The target is the very short patch repair endonuclease, a bacterial enzyme that nicks DNA beside T:G mismatches. The site spans its N-terminal helices and a loop-rich stretch near the middle of the chain, where hydrophobic side chains lie among many lysines and arginines. The binder is a 78-residue minibinder with three helices. Every structure and every effect on binding described here is a computed prediction, not a measurement.

Target sequence: MADTRSPDQRRRIMQSVKQKDTGPEIAVRKKLHSLGYRFRLHGRTLPGRPDLVFPSRKKVIFVHGCFWHGHDCSKGALPKSRLEYWKPKIEANKTRDERNVNELKKAGWDSLVLWQCEVARLDEAIDSVKRFLGPPGRQGSAD

Starting binder: QEDEENEDDEEIRQIPINGELATMAEFRKAIRQLLEIAASGEELTEEEEAMLYMAAHQLGISTEEMKRRLEAARRAGQ

The two are predicted to dock like this:
């Protein structure tokens, strides 16, 4: 069945709006790489599977979508309709995010969250990352 | 302390000029497709209606305006 109303088509519509928006993550990592930072992507063995991992520094960075992770900004605000559907889902995500950060801290990792809305002002977001990480590059960056 | 940070071998990818536009394009497409379903005379599920209003909110379309669009689509499907 190949029309726009097939069960498969409806499922794809819903999946398309639930997928992770990778644009902010890509913007951050390309800029950091151009500045001399080196990192691993998607730390699958770490709590929360951080987007950027700096193993020698024991630091991770999460790049969060504001809506899906409940950021206190206009993009993170819940819609006025169907709040009973959205509120428990977003609250569960926030609870899981808090747990992941706590687990990382217990394991000796520092974490930074960059929000979608913050990445929209990339230079400011990168300044925050630079303060979090310290200087880039091979000369003393990990030491 | 461990070795220097590992170099990411993944090629530096072209960044969309506006990453939000990629997400916004998906929201626009989803709204169009959901309204098309309603206009065909089919009912939207609870989840689909919730997504319609969420997508509208992300695009700055007021709830009132989206209700009007959904009602118009439903009338077309009668």

At the outset, the binder's first helix lies against target I13 and V17, while its second reaches M14, F67, Y85 and W86. Each candidate is made from the working design, the best so far, and compared with it.

The first candidate changes T to D at position 63, in the third helix, where threonine only grazes target K80 and S81. Predicted binding is stronger, and D63 is carried forward. In a shifted pose, the aspartate rests against both residues and hydrogen-bonds to their backbone and to the S81 side chain. A short carboxylate is a good hydrogen-bond acceptor, which probably explains its fit with this loop.

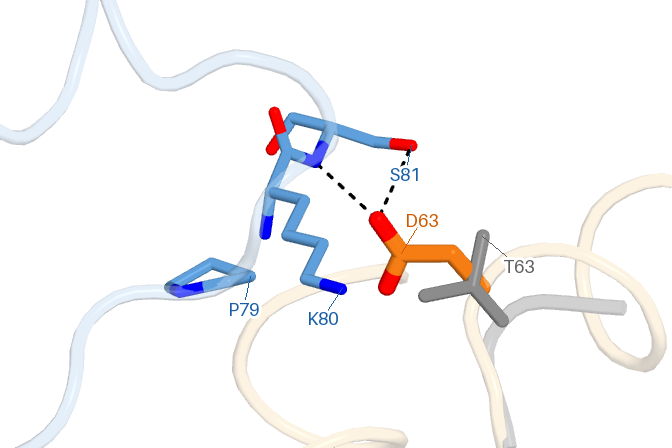
T to D at position 63, with the old side chain in gray, the new one in orange and target P79, K80 and S81 in blue. The close-ups each come from a single predicted structure, whose polar contacts are dashed; a bond that most other predictions lack is treated as absent in the text.

In the first helix, I to S at position 37 replaces a side chain lying against target R5 and R10. This weakens predicted binding, so isoleucine stays. Serine hardly reaches R10, the pose moves, and binder L34 loses target I13. Arginine has a hydrocarbon stem beneath its charged tip, and isoleucine likely covers those stems as a small polar residue cannot.

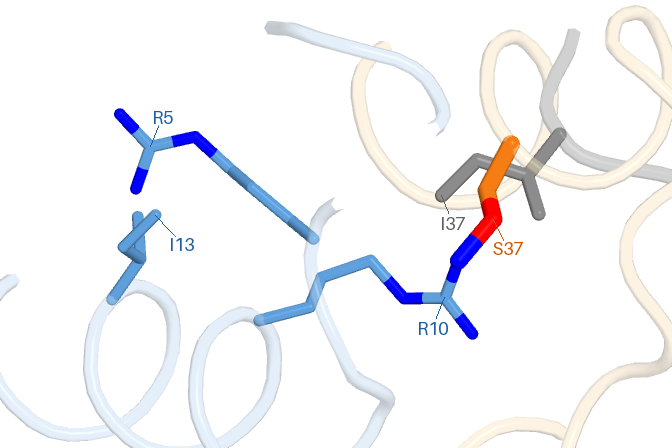
I to S at position 37, with target R5, R10 and I13.

The substitution I to V at position 17 trims a first-helix residue that has no consistent contact with the target. Predicted binding is about the same, and the working design stands. The pose shifts and valine just brushes target I26 and K30, apparently too lightly to matter.

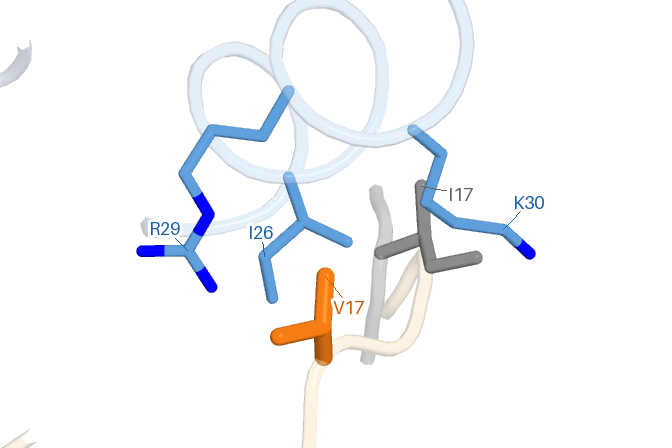
I to V at position 17 near target I26, R29 and K30, with the old binder overlaid on the new pose.

Next, D to Y at position 63 replaces the aspartate that hydrogen-bonds to target K80 and S81. The result is far weaker predicted binding, and D63 is retained. This candidate cannot be placed reliably on the target, so its contacts are unknown. Losing the carboxylate and adding a bulky ring are both plausible causes.

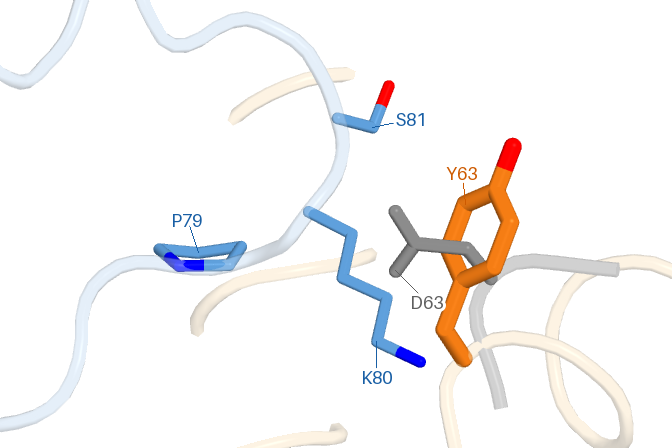
D to Y at position 63, with target P79, K80 and S81.

With D to F at position 63, the same hydrogen-bonding aspartate gives way to a nonpolar ring. Predicted binding is again far weaker, and aspartate stays. Phenylalanine does lie against target K80 and S81 in an altered pose, but the hydrogen bonds are gone. Taken with threonine and tyrosine, this suggests that the loop rewards a compact, charged acceptor more than simple contact.

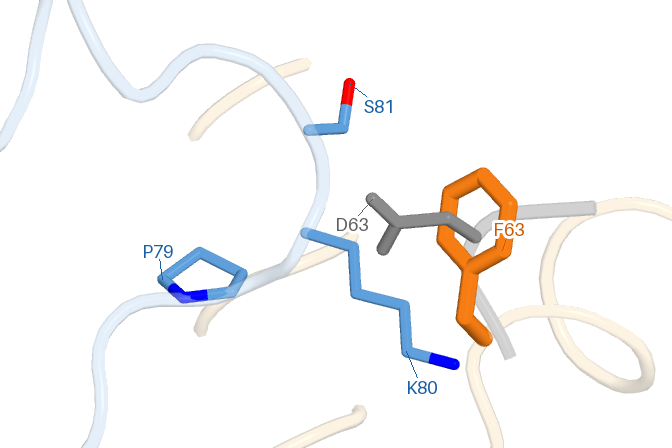
D to F at position 63, beside target P79, K80 and S81.

Another candidate makes I to N at position 37, exchanging the isoleucine on target R5 and R10 for an amide of similar size. Predicted binding becomes much weaker, so I37 remains. No trustworthy pose emerges to explain why, but both polar replacements lose ground, which points to a need for hydrophobic surface here.

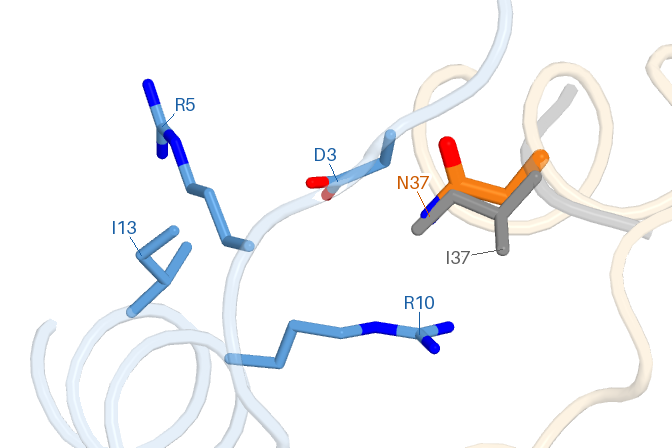
I to N at position 37, with target D3, R5, R10 and I13.

A helical turn away, L to W at position 34 enlarges a residue that touches target I13. The candidate shows stronger predicted binding and becomes the working design. Tryptophan keeps I13 and extends over M14 and V17, while binder E11 picks up target L41. The broad indole probably buries more of this hydrophobic helix face than leucine can.

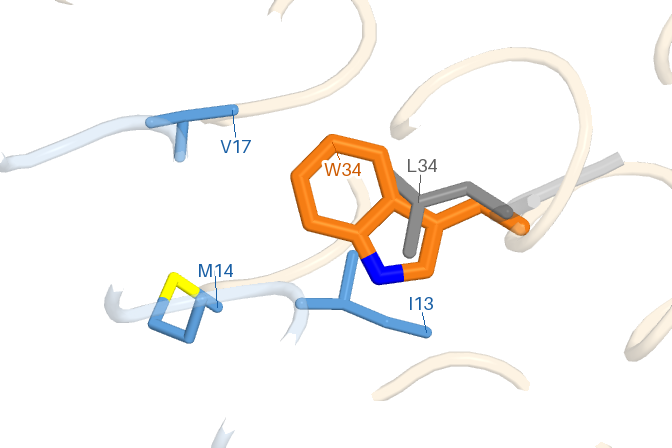
L to W at position 34, against target I13, M14 and V17.

Then W to F at position 34 puts a smaller ring in place of the indole spanning target I13, M14 and V17. Predicted binding is far weaker, and tryptophan is kept. Phenylalanine holds I13 and M14 but misses V17, and the pose shifts. Leucine also misses V17, so reach across the whole patch seems to count for more than aromatic character.

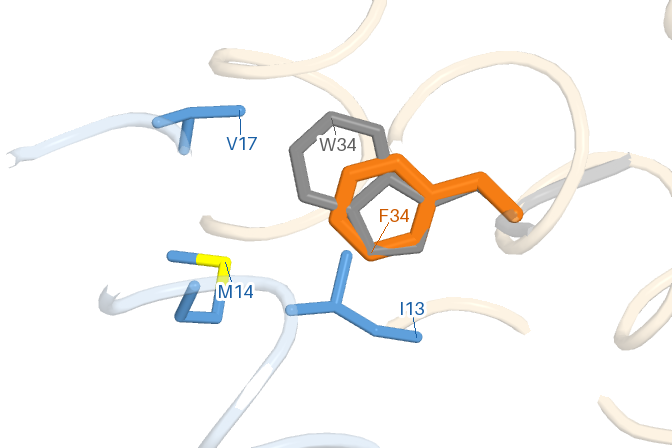
W to F at position 34, against target I13, M14 and V17.

Also in the first helix, E to R at position 26 reverses the charge of a residue that only skims target S16 and V17. Predicted binding strengthens, and R26 joins the working design. Arginine lies along target S16 and Q19, hydrogen-bonding to the backbone of the former and the side chain of the latter. Elsewhere, binder H57 gains target L78. Arginine's length and donor groups likely let it engage oxygens that glutamate cannot.

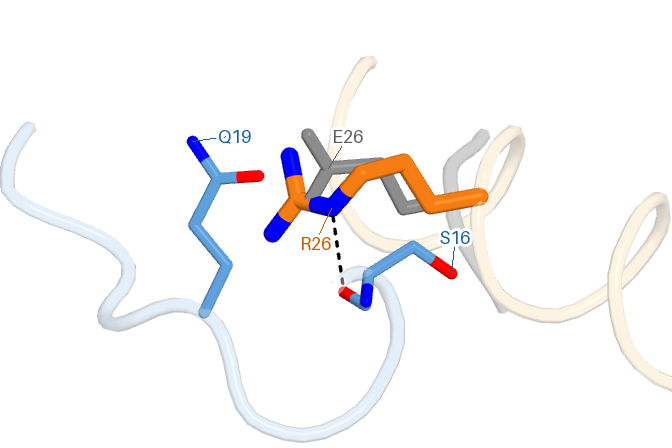
E to R at position 26, with target S16 and Q19.

In the second helix, H to V at position 57 replaces a histidine that sits on target A77, L78 and P79 and hydrogen-bonds to the A77 backbone. Predicted binding hardly changes, and histidine stays. Valine keeps only P79, which binder Y53 now also touches, and binder E11 loses its salt bridge to target R29. The Y53 contact may compensate, or the histidine may contribute less than its contacts suggest.

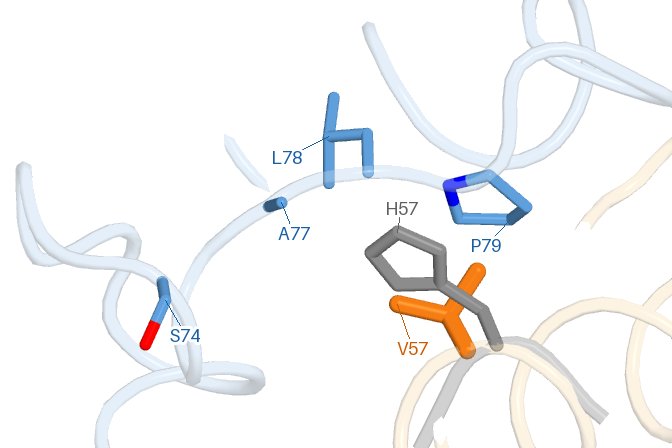
H to V at position 57, with target S74, A77, L78 and P79.

The substitution E to L at position 7 falls in the binder's N-terminal loop, where this glutamate has no regular partner on the target. With predicted binding essentially level, the candidate is set aside. Leucine finds target L41, while the salt bridge from binder E11 to target R29 disappears, possibly an even trade.

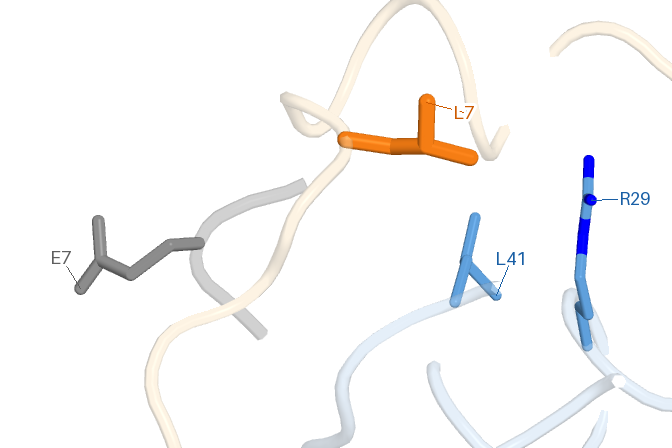
E to L at position 7 near target R29 and L41, with the old binder overlaid on the new pose.

In the same loop, E to F at position 4 replaces another glutamate without a lasting target contact. There is no appreciable change in predicted binding, and the working design stands. Phenylalanine settles on target R40, and binder E46 no longer sits near the like-charged target E84. Both changes look favorable, so the contacts do not explain the flat result.

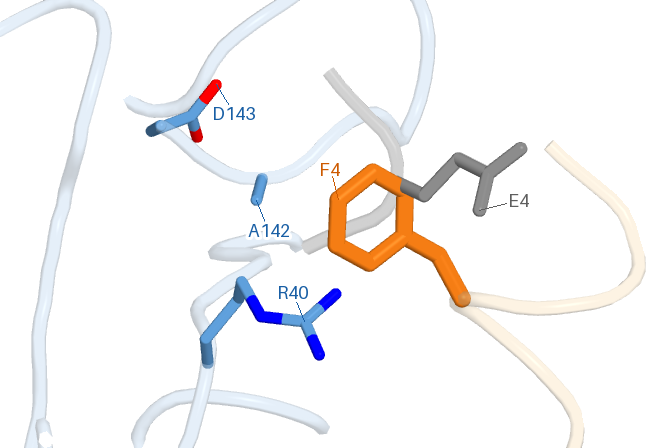
E to F at position 4, with target R40, A142 and D143.

Back in the first helix, Q to E at position 33 puts a charge on a side chain touching target I13. Predicted binding stays about where it was, and glutamine is retained. Glutamate makes the same contact, presumably because its shape is so similar. Binder E2 gains target R38, while binder E11 lets go of target R29 and L41 and binder H57 of target L78, with little net effect.

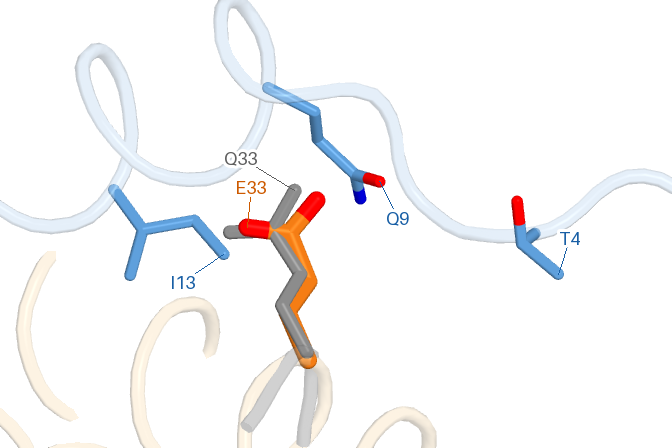
Q to E at position 33, with target T4, Q9 and I13.

The next candidate carries D to S at position 8, a loop residue resting on target L41. Predicted binding is comparable, so the substitution is not adopted. Serine lies against target R38 and F39 and hydrogen-bonds to the F39 backbone. Binder D9 also gains a salt bridge to target R38, and binder N18 a backbone hydrogen bond to target T22. Why these additions bring no benefit is unclear, though ordering a flexible loop may offset them.

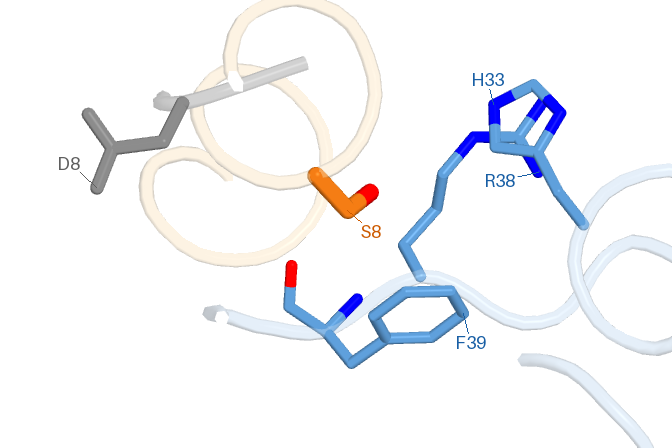
D to S at position 8 near target H33, R38 and F39, with the old binder overlaid on the new pose.

One candidate combines E to F at position 4, E to L at position 7 and, in the third helix, K to Q at position 67. None of the old residues holds a steady contact with the target. Together they give stronger predicted binding, and all are carried forward. In the shifted pose, L7 lies on target K30, F4 grazes it, and Q67 has no consistent partner. Binder D9 forms a salt bridge with target K31, and binder I12 gains target A27 and K31. Meanwhile binder E11 leaves target R29 and L41, and binder R26 loses its packing against target S16. A better seating on the target helix bearing K30 may be responsible, but no single substitution can take the credit: the loop changes are each neutral alone, and Q67 is never tested separately.

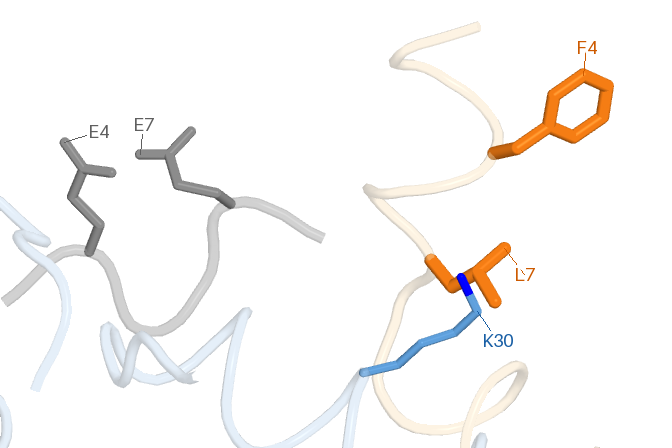
E to F at position 4 and E to L at position 7 near target K30, with the old binder overlaid on the new pose.

The substitution R to V at position 13 replaces a first-helix arginine that leans on target L122 and forms a salt bridge with D123. Predicted binding is weaker, so arginine stays. Valine makes no stable contact, and as the pose moves, binder L7, D9 and I12 lose target K30, K31 and A27, respectively. New contacts with target Q19 and R5 do not make up the difference. The arginine probably helps anchor this end of the helix.

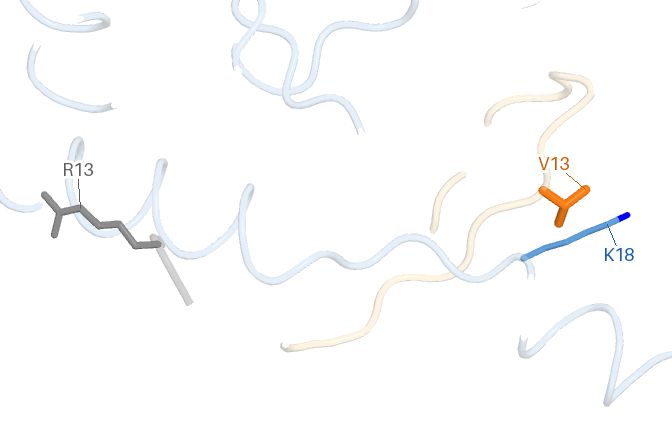
R to V at position 13, with target K18 drawn and the old binder overlaid on the new pose.

Another combination joins L to Y at position 7, Q to W at position 33 and E to Y at position 46. Beforehand, L7 rests on target K30, Q33 touches target I13, and E46, in the second helix, is just within reach of target Y85. Predicted binding comes out weaker, and none is kept. W33 spreads over target R5, Q9 and I13, and Y46 lies against target R82, E84 and Y85, with a hydrogen bond to E84. However, Y7 has no settled contact, and in the shifted pose binder D9 loses target K31 and binder I12 loses target A27 and K31. Those losses may outweigh the gains, though the individual effects cannot be separated.

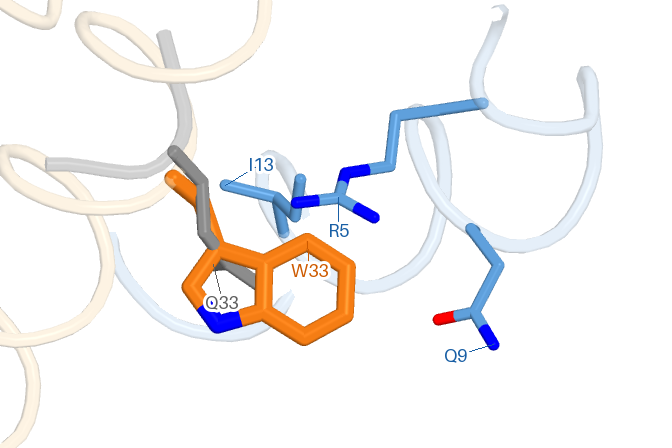
Q to W at position 33, with target R5, Q9 and I13.

The best design overall carries F4, L7, R26, W34, D63 and Q67. Its predicted binding is far stronger than that of the start, and its interface is modelled with confidence.

Final binder: QEDFENLDDEEIRQIPINGELATMARFRKAIRQWLEIAASGEELTEEEEAMLYMAAHQLGISDEEMQRRLEAARRAGQ

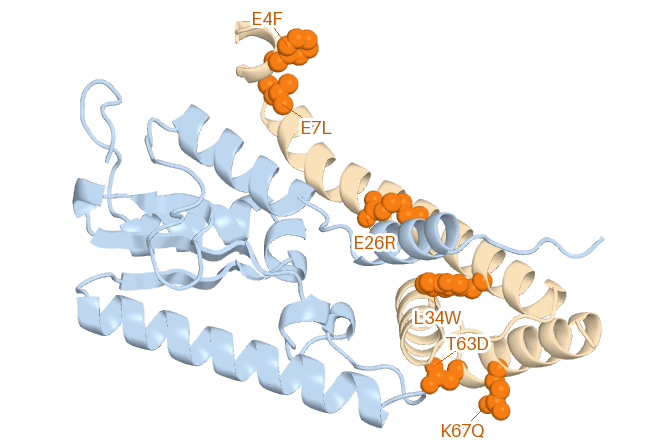
The whole final complex, with the target in pale blue, the binder in pale orange and side chains that differ from the start as orange spheres.

Against this target, the predictions favor a tryptophan at binder position 34 to span target I13, M14 and V17, and a hydrophobic residue such as isoleucine at 37 against target R5 and R10. They favor specific polar partners elsewhere: aspartate at 63 for the target's K80 and S81 loop, arginine at 26 for target S16 and Q19, and arginine at 13 for target L122 and D123. Binder L7, D9 and I12 appear useful as a group along target A27, K30 and K31. Binder A50, M51 and M54 cover the area around target W86, and binder glutamates pair with the surrounding basic residues, although these contacts are not tested directly. The predictions argue against tyrosine or phenylalanine at 63, small polar residues at 37, anything smaller than tryptophan among the residues tried at 34, and valine at 13. They give little reward for isolated new contacts from the binder's N-terminal loop.